# Exploring a nanobody interface with a GIY-YIG domain protein

The target, a bacterial GIY-YIG domain-containing protein: MQNREYYLYITMNWYRTVIYVGVTGNLDVRMAQHKSREVNGFTSKYFIDRLVYYETFQYVYDAIEREKQIKRWSRSKKLNLIKTINPKLEDLSTPSR

The starting binder, a 118-residue nanobody: QVQLVESGGGLVQPGGSLRLSCVASGFPELFQTSNWFRQAPGKEREFVAGVNLVTGKKYYADSVKGRFTVSRDDAKNTVYLQMNSLKPEDTGVYYCKRHLLRGFNYLWGQGTQVTVSS

Here is the predicted structure of the unmutated complex.
């Protein structure tokens, strides 16, 4: 059963110094692409591929509006949102231990 | 293991009301969203209403705005769909879908039948 869903997502690099905000219709594929790029022969510490936050939407317009809203925020405001559910900035693309 | 169970469906006359429940068992999981979908015979499953459980924002399909209301009781791990002013076109199987917060996982419930007929 596949449904069209849209995701606002936030990723960070290994050092948690860079924040990326994006929208995708396929979050698991997008995260796999981030983690398996051919240039990953360099260390993955430089890629912004740790999923630290996401929200799910049924309409793409809602996801895009949320992306625009969040992109206007300061770094600290973005971190405050992320930390409401992920205070340790763990990669949510892996199962919880 | 986490499971979703819908209840509250039934047969109702036009203009009537029903309240659907979506209960999550298996407690230790956090959910990002809880959404209601419906499927009429011969039609594709369609979004009805939902809530983002992190932000509290609620969403409704245009066809149900003003008639349906999503609510939640976090102590019971339950999300409700209050359906008022029901019409024959609201007939279908209503499904609860929830996204888990971690691991890209989601769950569907088994569905509950809603029939609006005079």
């Amino acid at each position: 059963m596949q449904n069209r869903e849209y995701y606002l997502y936030i990723t960070m690099n290994w050092y948690r110094t860079v924040i990326y905000v994006g929208v995708t219709g396929n979050l698991d594929v997008r995260m796999a692409q981030h983690k398996s790029r051919e240039v990953n022969g360099f260390t993955s510490k430089y890629f912004i591929d740790r999923l630290v936050y996401y929200e799910t939407f049924q309409y793409v317009y809602d996801a895009i509006e949320r992306e625009k809203q969040i992109k206007r925020w300061s770094r600290s405001k973005k971190l405050n949102l992320i930390k409401t559910i992920n205070p340790k900035l763990e990669d949510l693309s892996t199962p919880s231990r | 293991q986490v499971q979703l169970v819908e209840s509250g469906g039934g047969l109702v006359q036009p203009g009537g009301s029903l309240r659907l429940s979506c209960v999550a068992s298996g407690f230790p999981e956090l959910f990002q969203t809880s959404n209601w979908f419906r499927q009429a015979p011969g039609k594709e499953r369609e979004f009805v209403a939902g809530v983002n459980l992190v932000t509290g924002k609620k969403y409704y399909a245009d066809s149900v705005k003003g008639r349906f209301t999503v609510s939640r009781d976090d102590a019971k791990n339950t999300v409700y769909l209050q359906m008022n002013s029901l019409k024959p076109e609201d007939t279908g199987v209503y499904y609860c879908k929830r996204h888990l917060l971690r691991g890209f996982n989601y769950l569907w419930g088994q569905g509950t039948q809603v029939t609006v007929s005079s």

The site centers on the target's strand from L51 to F57, with E5 and Y7 on a neighboring stretch, helix residues L27, D28, D62 and I85, and a loop running from E90 to S96. The nanobody approaches with its three CDR loops and framework residues F37 and F47. Numbering is sequential along each chain and follows no antibody scheme.

None of these binders has been made or tested, so all structures and binding effects are computed predictions. Each variant is built on the best design so far, called the reference, and compared with it. Mutations are always in the binder.

## N35->L + R102->Y

Engineered into the starting design, N35->L + R102->Y is predicted to loosen binding severely. In CDR1, N35 only grazes target Q58. In CDR3, R102 forms a salt bridge with target E90, hydrogen-bonds to T94 and rests against L92, P95 and S96. The variant has no reliable pose. Losing arginine's charge is a plausible cause, but the mutations cannot be separated.

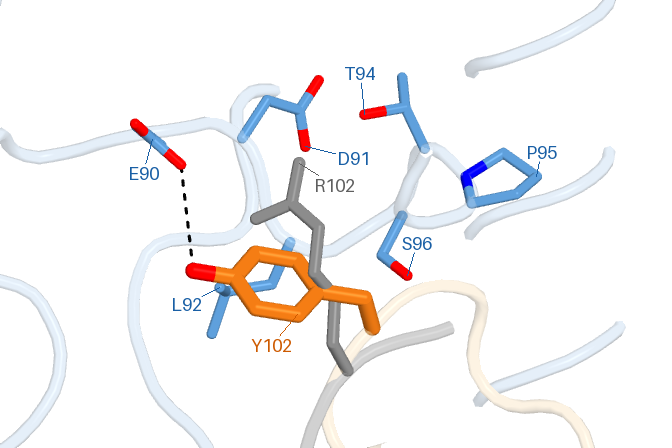
R102->Y beside target E90, L92, T94, P95 and S96, with the old side chain gray, the new one orange and target residues blue. Dashes in these pictures mark polar contacts in a single prediction; the discussion ignores those that don't recur across predictions.

## R102->D

With R102->D in place, modelled binding is far worse than the reference's, and the pose is uncertain. Aspartate is short and negative, so it probably both forfeits arginine's reach along the target loop and repels target E90.

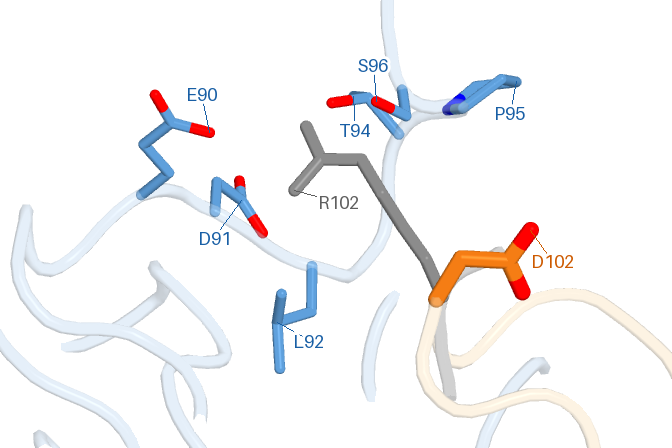
R102->D laid onto the earlier pose, near target E90, L92, T94 and P95.

## G103->K

For G103->K, the prediction is improved binding, and this variant becomes the reference. The CDR3 glycine makes a backbone hydrogen bond with target L92. Lysine instead lies against L92 and bonds to Y54 through the backbone. Binder Q32 gains hydrogen bonds to target T56, although some other contacts fade. No new salt bridge appears, so the benefit may come from packing and a resettled loop.

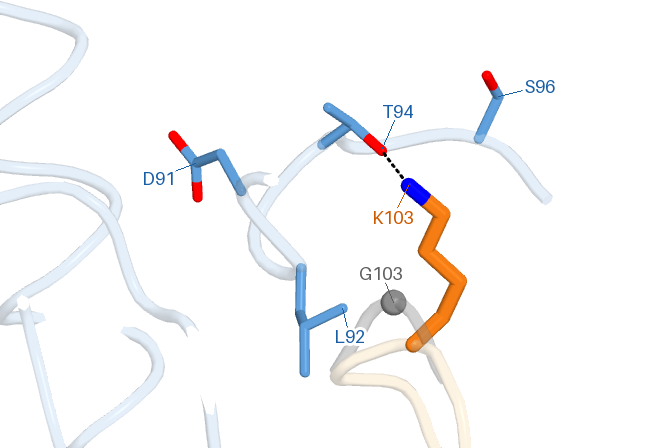
G103->K near target D91, L92, T94 and S96, with the old binder laid onto the new pose.

## Y106->T

The Y106->T mutation loosens predicted binding. This CDR3 tyrosine only brushes target D28, and threonine keeps no lasting contact. Elsewhere, the hydrogen bonds from binder Q32 and H99 to target T56 and Y7 weaken or vanish while other contacts return. The ring may help position CDR3, since its direct contact explains little.

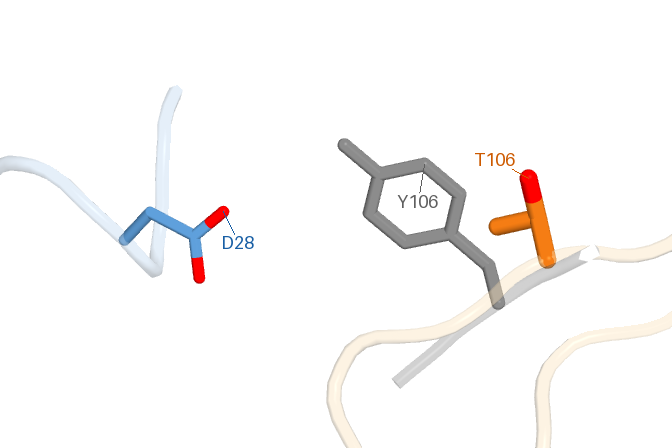
Y106->T beside target D28.

## L101->F + F104->R

With L101->F + F104->R in CDR3, the target is predicted to be engaged better, and both mutations carry forward.

L101 leans on target I85, whereas phenylalanine spreads across Y53, Y54, I85 and L92, a hydrophobic patch well suited to a flat ring. F104 sits against target Y7, L27, D28, L51 and Y54. Arginine keeps some of that packing, adds a salt bridge to D28 and hydrogen-bonds to the backbone of L92 and S93.

The pose also shifts, bringing binder F37 and F47 against target Q58 and Y59. Neither mutation can be credited alone.

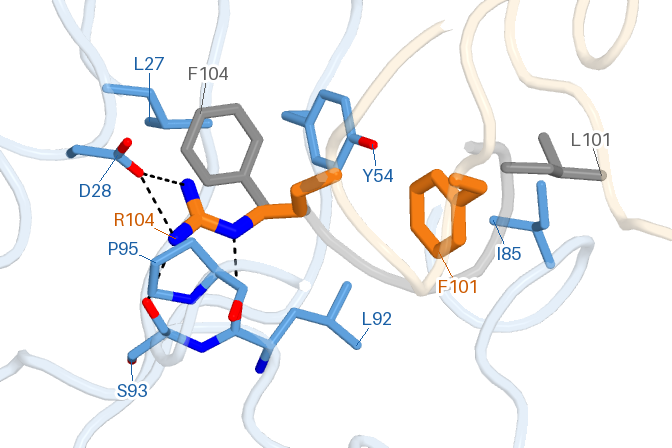
L101->F + F104->R among target L27, D28, Y54, I85, L92 and S93.

## R104->D

The prediction for R104->D is much weaker binding, with no dependable pose. Arginine pairs with target D28 and lays its long chain against L51 and Y54. Aspartate would put a negative charge near D28 and beside hydrophobic residues, both probably unfavorable.

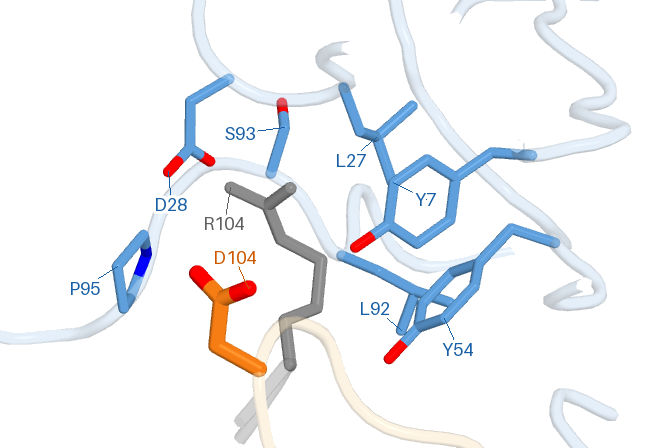
R104->D near target L27, D28, Y54, L92 and S93.

## F101->I

Introducing F101->I sharply loosens modelled binding and leaves the pose unresolved. Isoleucine is still hydrophobic, but it is smaller and branches next to the backbone. It may cover target Y53, Y54, I85 and L92 poorly, or disturb the backbone hydrogen bond to Y54.

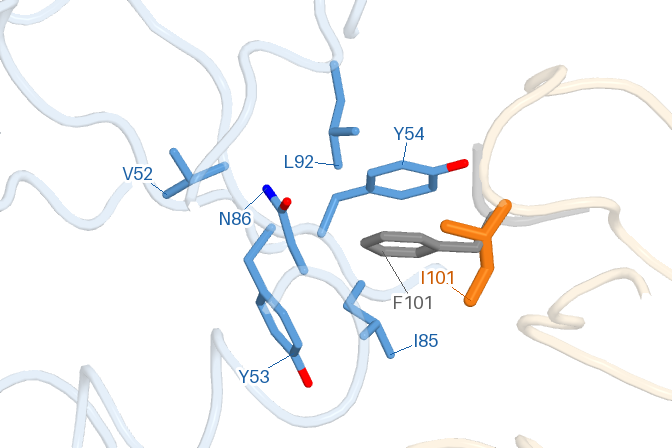
F101->I beside target Y53, Y54, I85 and L92.

## N35->D

With N35->D, predicted binding is worse than the reference's. Asparagine's faint contact with target Q58 disappears. Binder T33 and H99 also lose hydrogen bonds to target T56 and E5, despite new contacts along CDR3. The shape barely changes, so the added negative charge may be unsettling its neighbors.

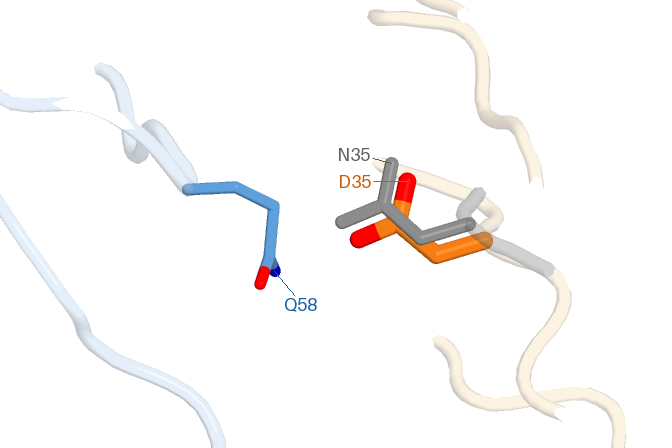
N35->D beside target Q58.

## K103->D

For K103->D, computed binding is greatly weakened and no pose is trustworthy. In the current reference, lysine rests on target S96 and shares a backbone hydrogen bond with it. Aspartate offers less packing surface and may be repelled by the loop's acidic residues, E90 and D91.

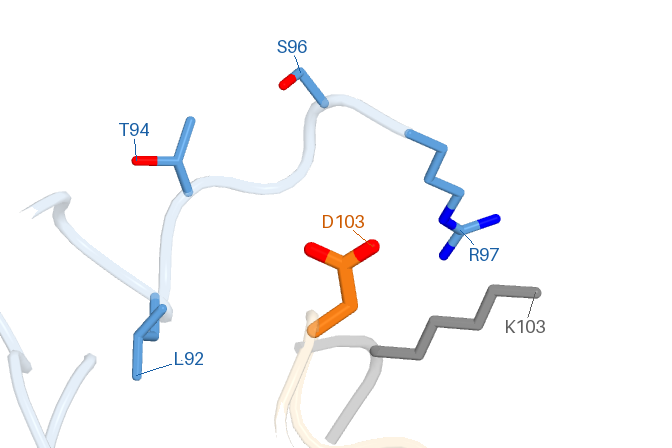
K103->D near target L92, T94, S96 and R97.

## Q32->I + K103->T

Together, Q32->I + K103->T loosen predicted binding considerably. In CDR1, isoleucine keeps glutamine's packing on target Y54 and E55 but cannot replace its hydrogen bond to the Y54 backbone. Threonine scarcely reaches target S96 and loses the backbone bond there. Binder R104 also pulls away from target L51 and L92. Either mutation could be responsible.

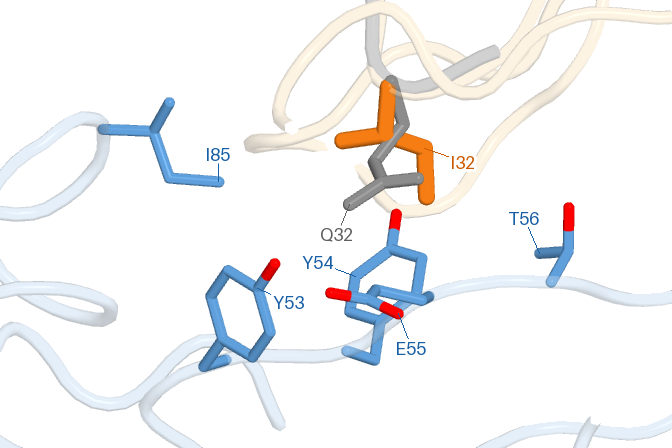
Q32->I beside target Y53, Y54, E55 and T56.

## Y59->L

With Y59->L in CDR2, the modelled engagement is far worse, and the pose becomes uncertain. The binder's tyrosine lies against target F57 and D62. A ring with a polar tip suits that mixed surface, and the shorter, entirely nonpolar leucine probably cannot span it.

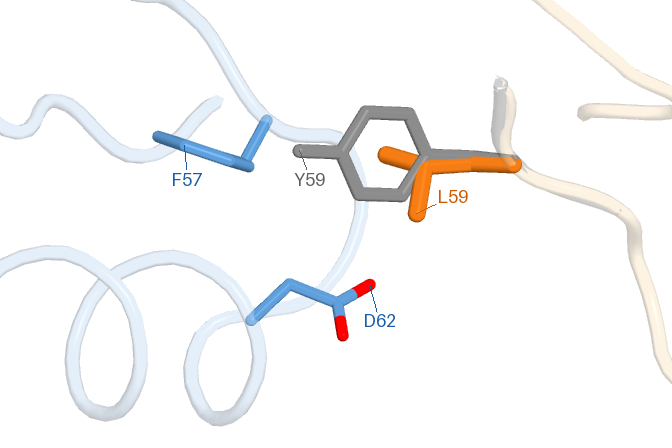
Binder Y59->L laid onto the earlier pose, near target F57 and D62.

## N52->I + F101->L

The prediction for N52->I + F101->L is a large loss of binding, without a credible pose. N52, in CDR2, makes only glancing contact with target E55, while F101 covers the patch around Y54 and I85. Earlier designs dock with leucine at 101, so the trouble may involve N52->I, or leucine's fit in the shifted pose.

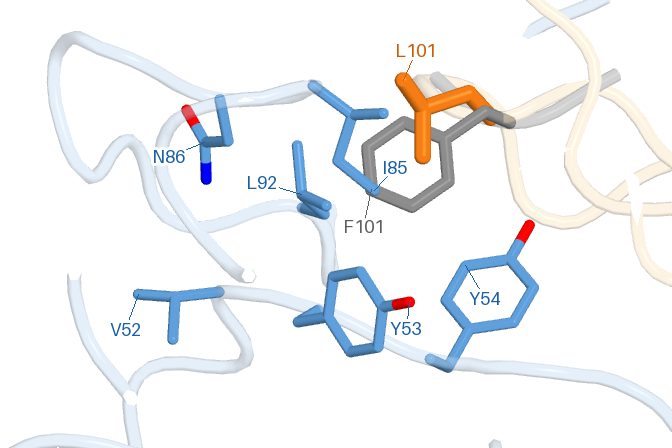
F101->L beside target Y53, Y54, I85 and L92.

## F101->W

The F101->W mutation is predicted to loosen binding greatly. Tryptophan keeps phenylalanine's partners, reaches target N86 and adds a hydrogen bond to the Y54 backbone. However, binder L100, T33 and H99 lose their hydrogen bonds to target Y54, T56 and E5, respectively. The larger ring seems to gain local contact by displacing its neighbors.

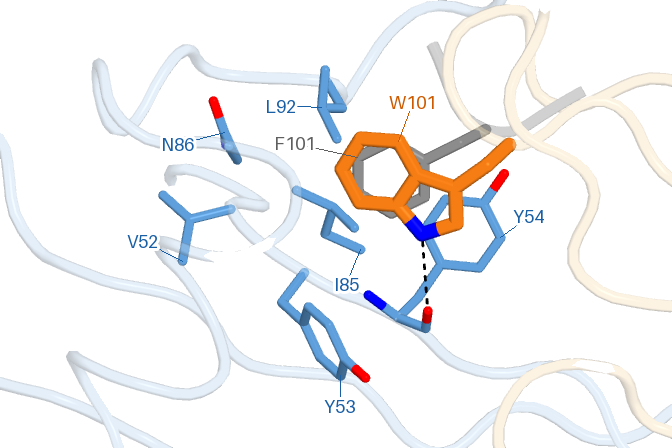
F101->W among target Y53, Y54, I85, N86 and L92.

## T33->S

With T33->S in CDR1, the target is predicted to be engaged better, making this the new reference. Serine keeps threonine's hydrogen bond to target T56. Next door, binder Q32 trades its bond to the Y54 backbone for bonds to the backbone and side chain of T56. Removing a methyl group may give the loop room to settle against the strand.

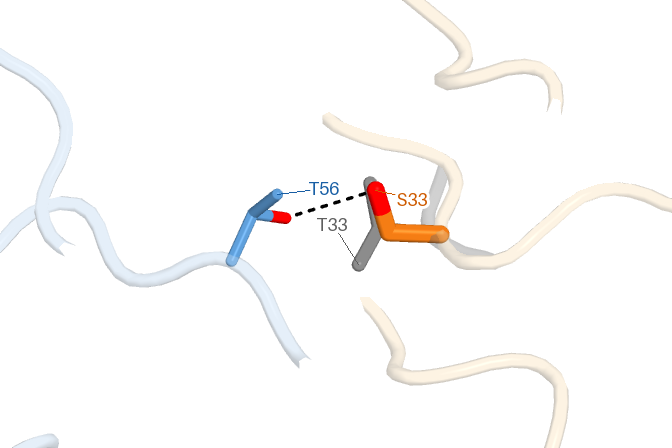
T33->S beside target T56.

## H99->V

For H99->V, modelled binding is much weaker. This CDR3 histidine hydrogen-bonds to target E5 and lies against E5 and T56. Valine touches T56, F57 and Q58 but has no polar group to offer E5, and the extra packing apparently does not compensate.

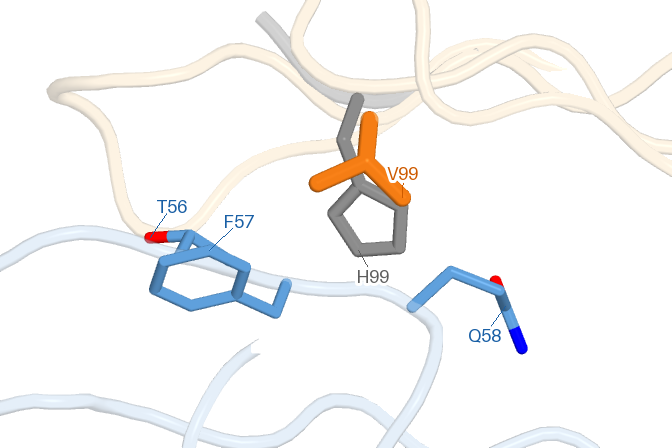
H99->V near target T56, F57 and Q58, with the old binder laid onto the new pose.

## L30->R

Placed in CDR1, L30->R loosens predicted binding. Both leucine and arginine rest on target I85, so the contacts alone do not explain the decline. A compact hydrophobic side chain may simply suit isoleucine better than a flexible, charged one.

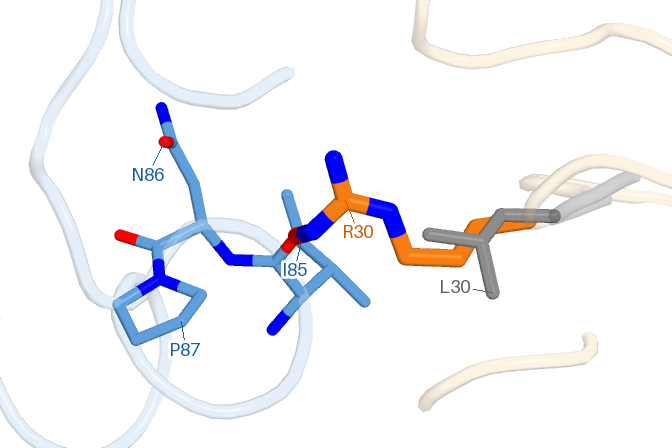
L30->R near target I85, N86 and P87.

## L30->A + Y59->R

With L30->A + Y59->R, computed binding is worse than the reference's. Alanine no longer holds contact with target I85. Arginine forms a salt bridge with target D62 and touches the target's own Y59, but gives up F57. The new charge pair does not appear to offset the lost packing, though each mutation's share is unknown.

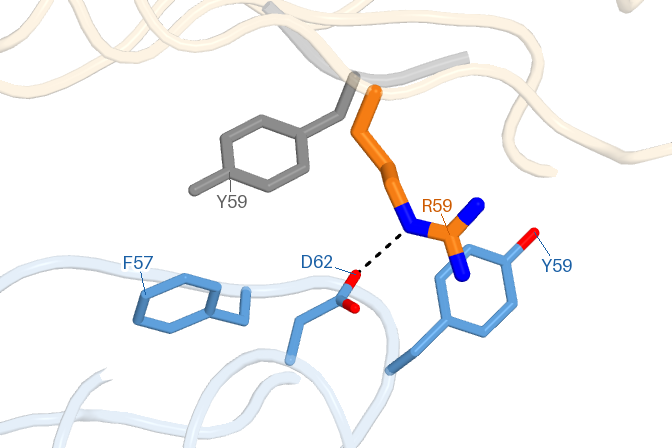
Binder Y59->R beside target F57, Y59 and D62.

## R104->Q

The prediction for R104->Q is essentially unchanged binding, and the reference keeps arginine. Glutamine lies against target L27, L51 and S93, without the D28 salt bridge or arginine's hydrogen bonds to the loop backbone. Meanwhile, binder K103 gains a backbone bond to target L92 and packing on P95. The salt bridge therefore looks dispensable, perhaps because the neighbor compensates.

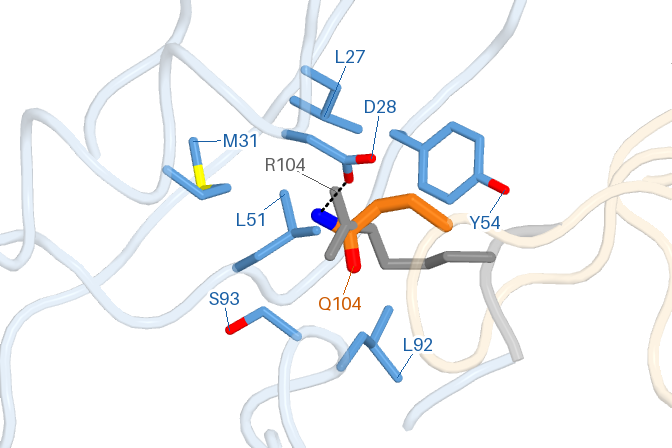
R104->Q among target L27, D28, L51, Y54, L92 and S93.

## N52->H

Introducing N52->H loosens modelled binding severely. Asparagine just skims target Y53 and E55, while histidine presses against E55, and binder Q32 regains its bond to the Y54 backbone. These contacts do not account for the drop. Asparagine may help shape CDR2, which would also fit the poor result with N52->I + F101->L.

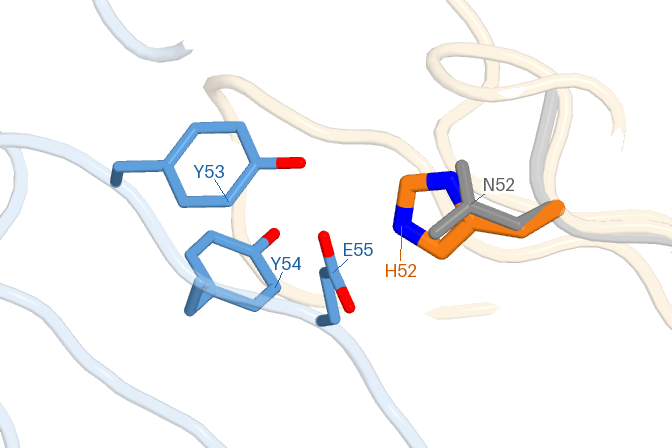
N52->H beside target Y53, Y54 and E55.

## The resulting design

The best design carries T33->S + L101->F + G103->K + F104->R. It is predicted to bind far better than the starting nanobody, with a confidently modelled interface.

Its sequence: QVQLVESGGGLVQPGGSLRLSCVASGFPELFQSSNWFRQAPGKEREFVAGVNLVTGKKYYADSVKGRFTVSRDDAKNTVYLQMNSLKPEDTGVYYCKRHLFRKRNYLWGQGTQVTVSS

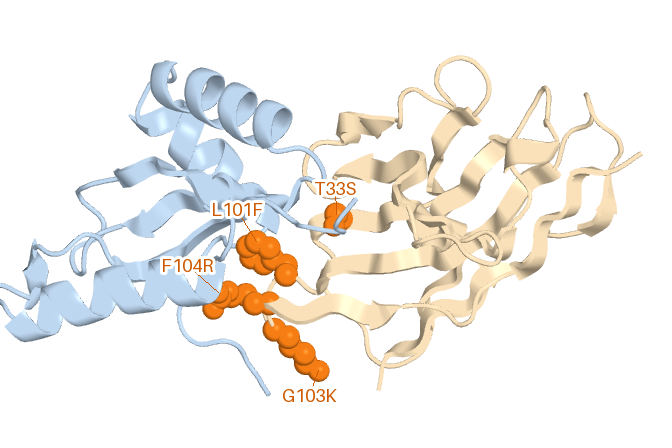
The whole complex, with the target pale blue, the binder pale orange and side chains that differ from the start as orange spheres.

## What this target wants

The predictions favor a CDR3 that combines backbone hydrogen bonds to target Y54 with closely fitted side chains. Binder position 101 does best with phenylalanine on the Y53, Y54, I85 and L92 patch, where isoleucine and tryptophan both fare badly. Around it, the models favor histidine at 99 for target E5, arginine at 102 for E90 and lysine at 103 against the loop. Position 104 accepts arginine or glutamine, both long enough to reach target L27 and L51.

Outside CDR3, the favored binder residues are glutamine at 32 and serine at 33, hydrogen-bonding to target T56, leucine at 30 on I85, and tyrosine at 59 across F57 and D62. Framework F37 and F47 extend the interface over target Q58 and Y59.

The clearest thing to avoid is added negative charge, since aspartate lowers predicted binding at binder positions 35, 102, 103 and 104. The predictions also favor leaving binder N35, N52 and Y106 alone, even though they hardly touch the target.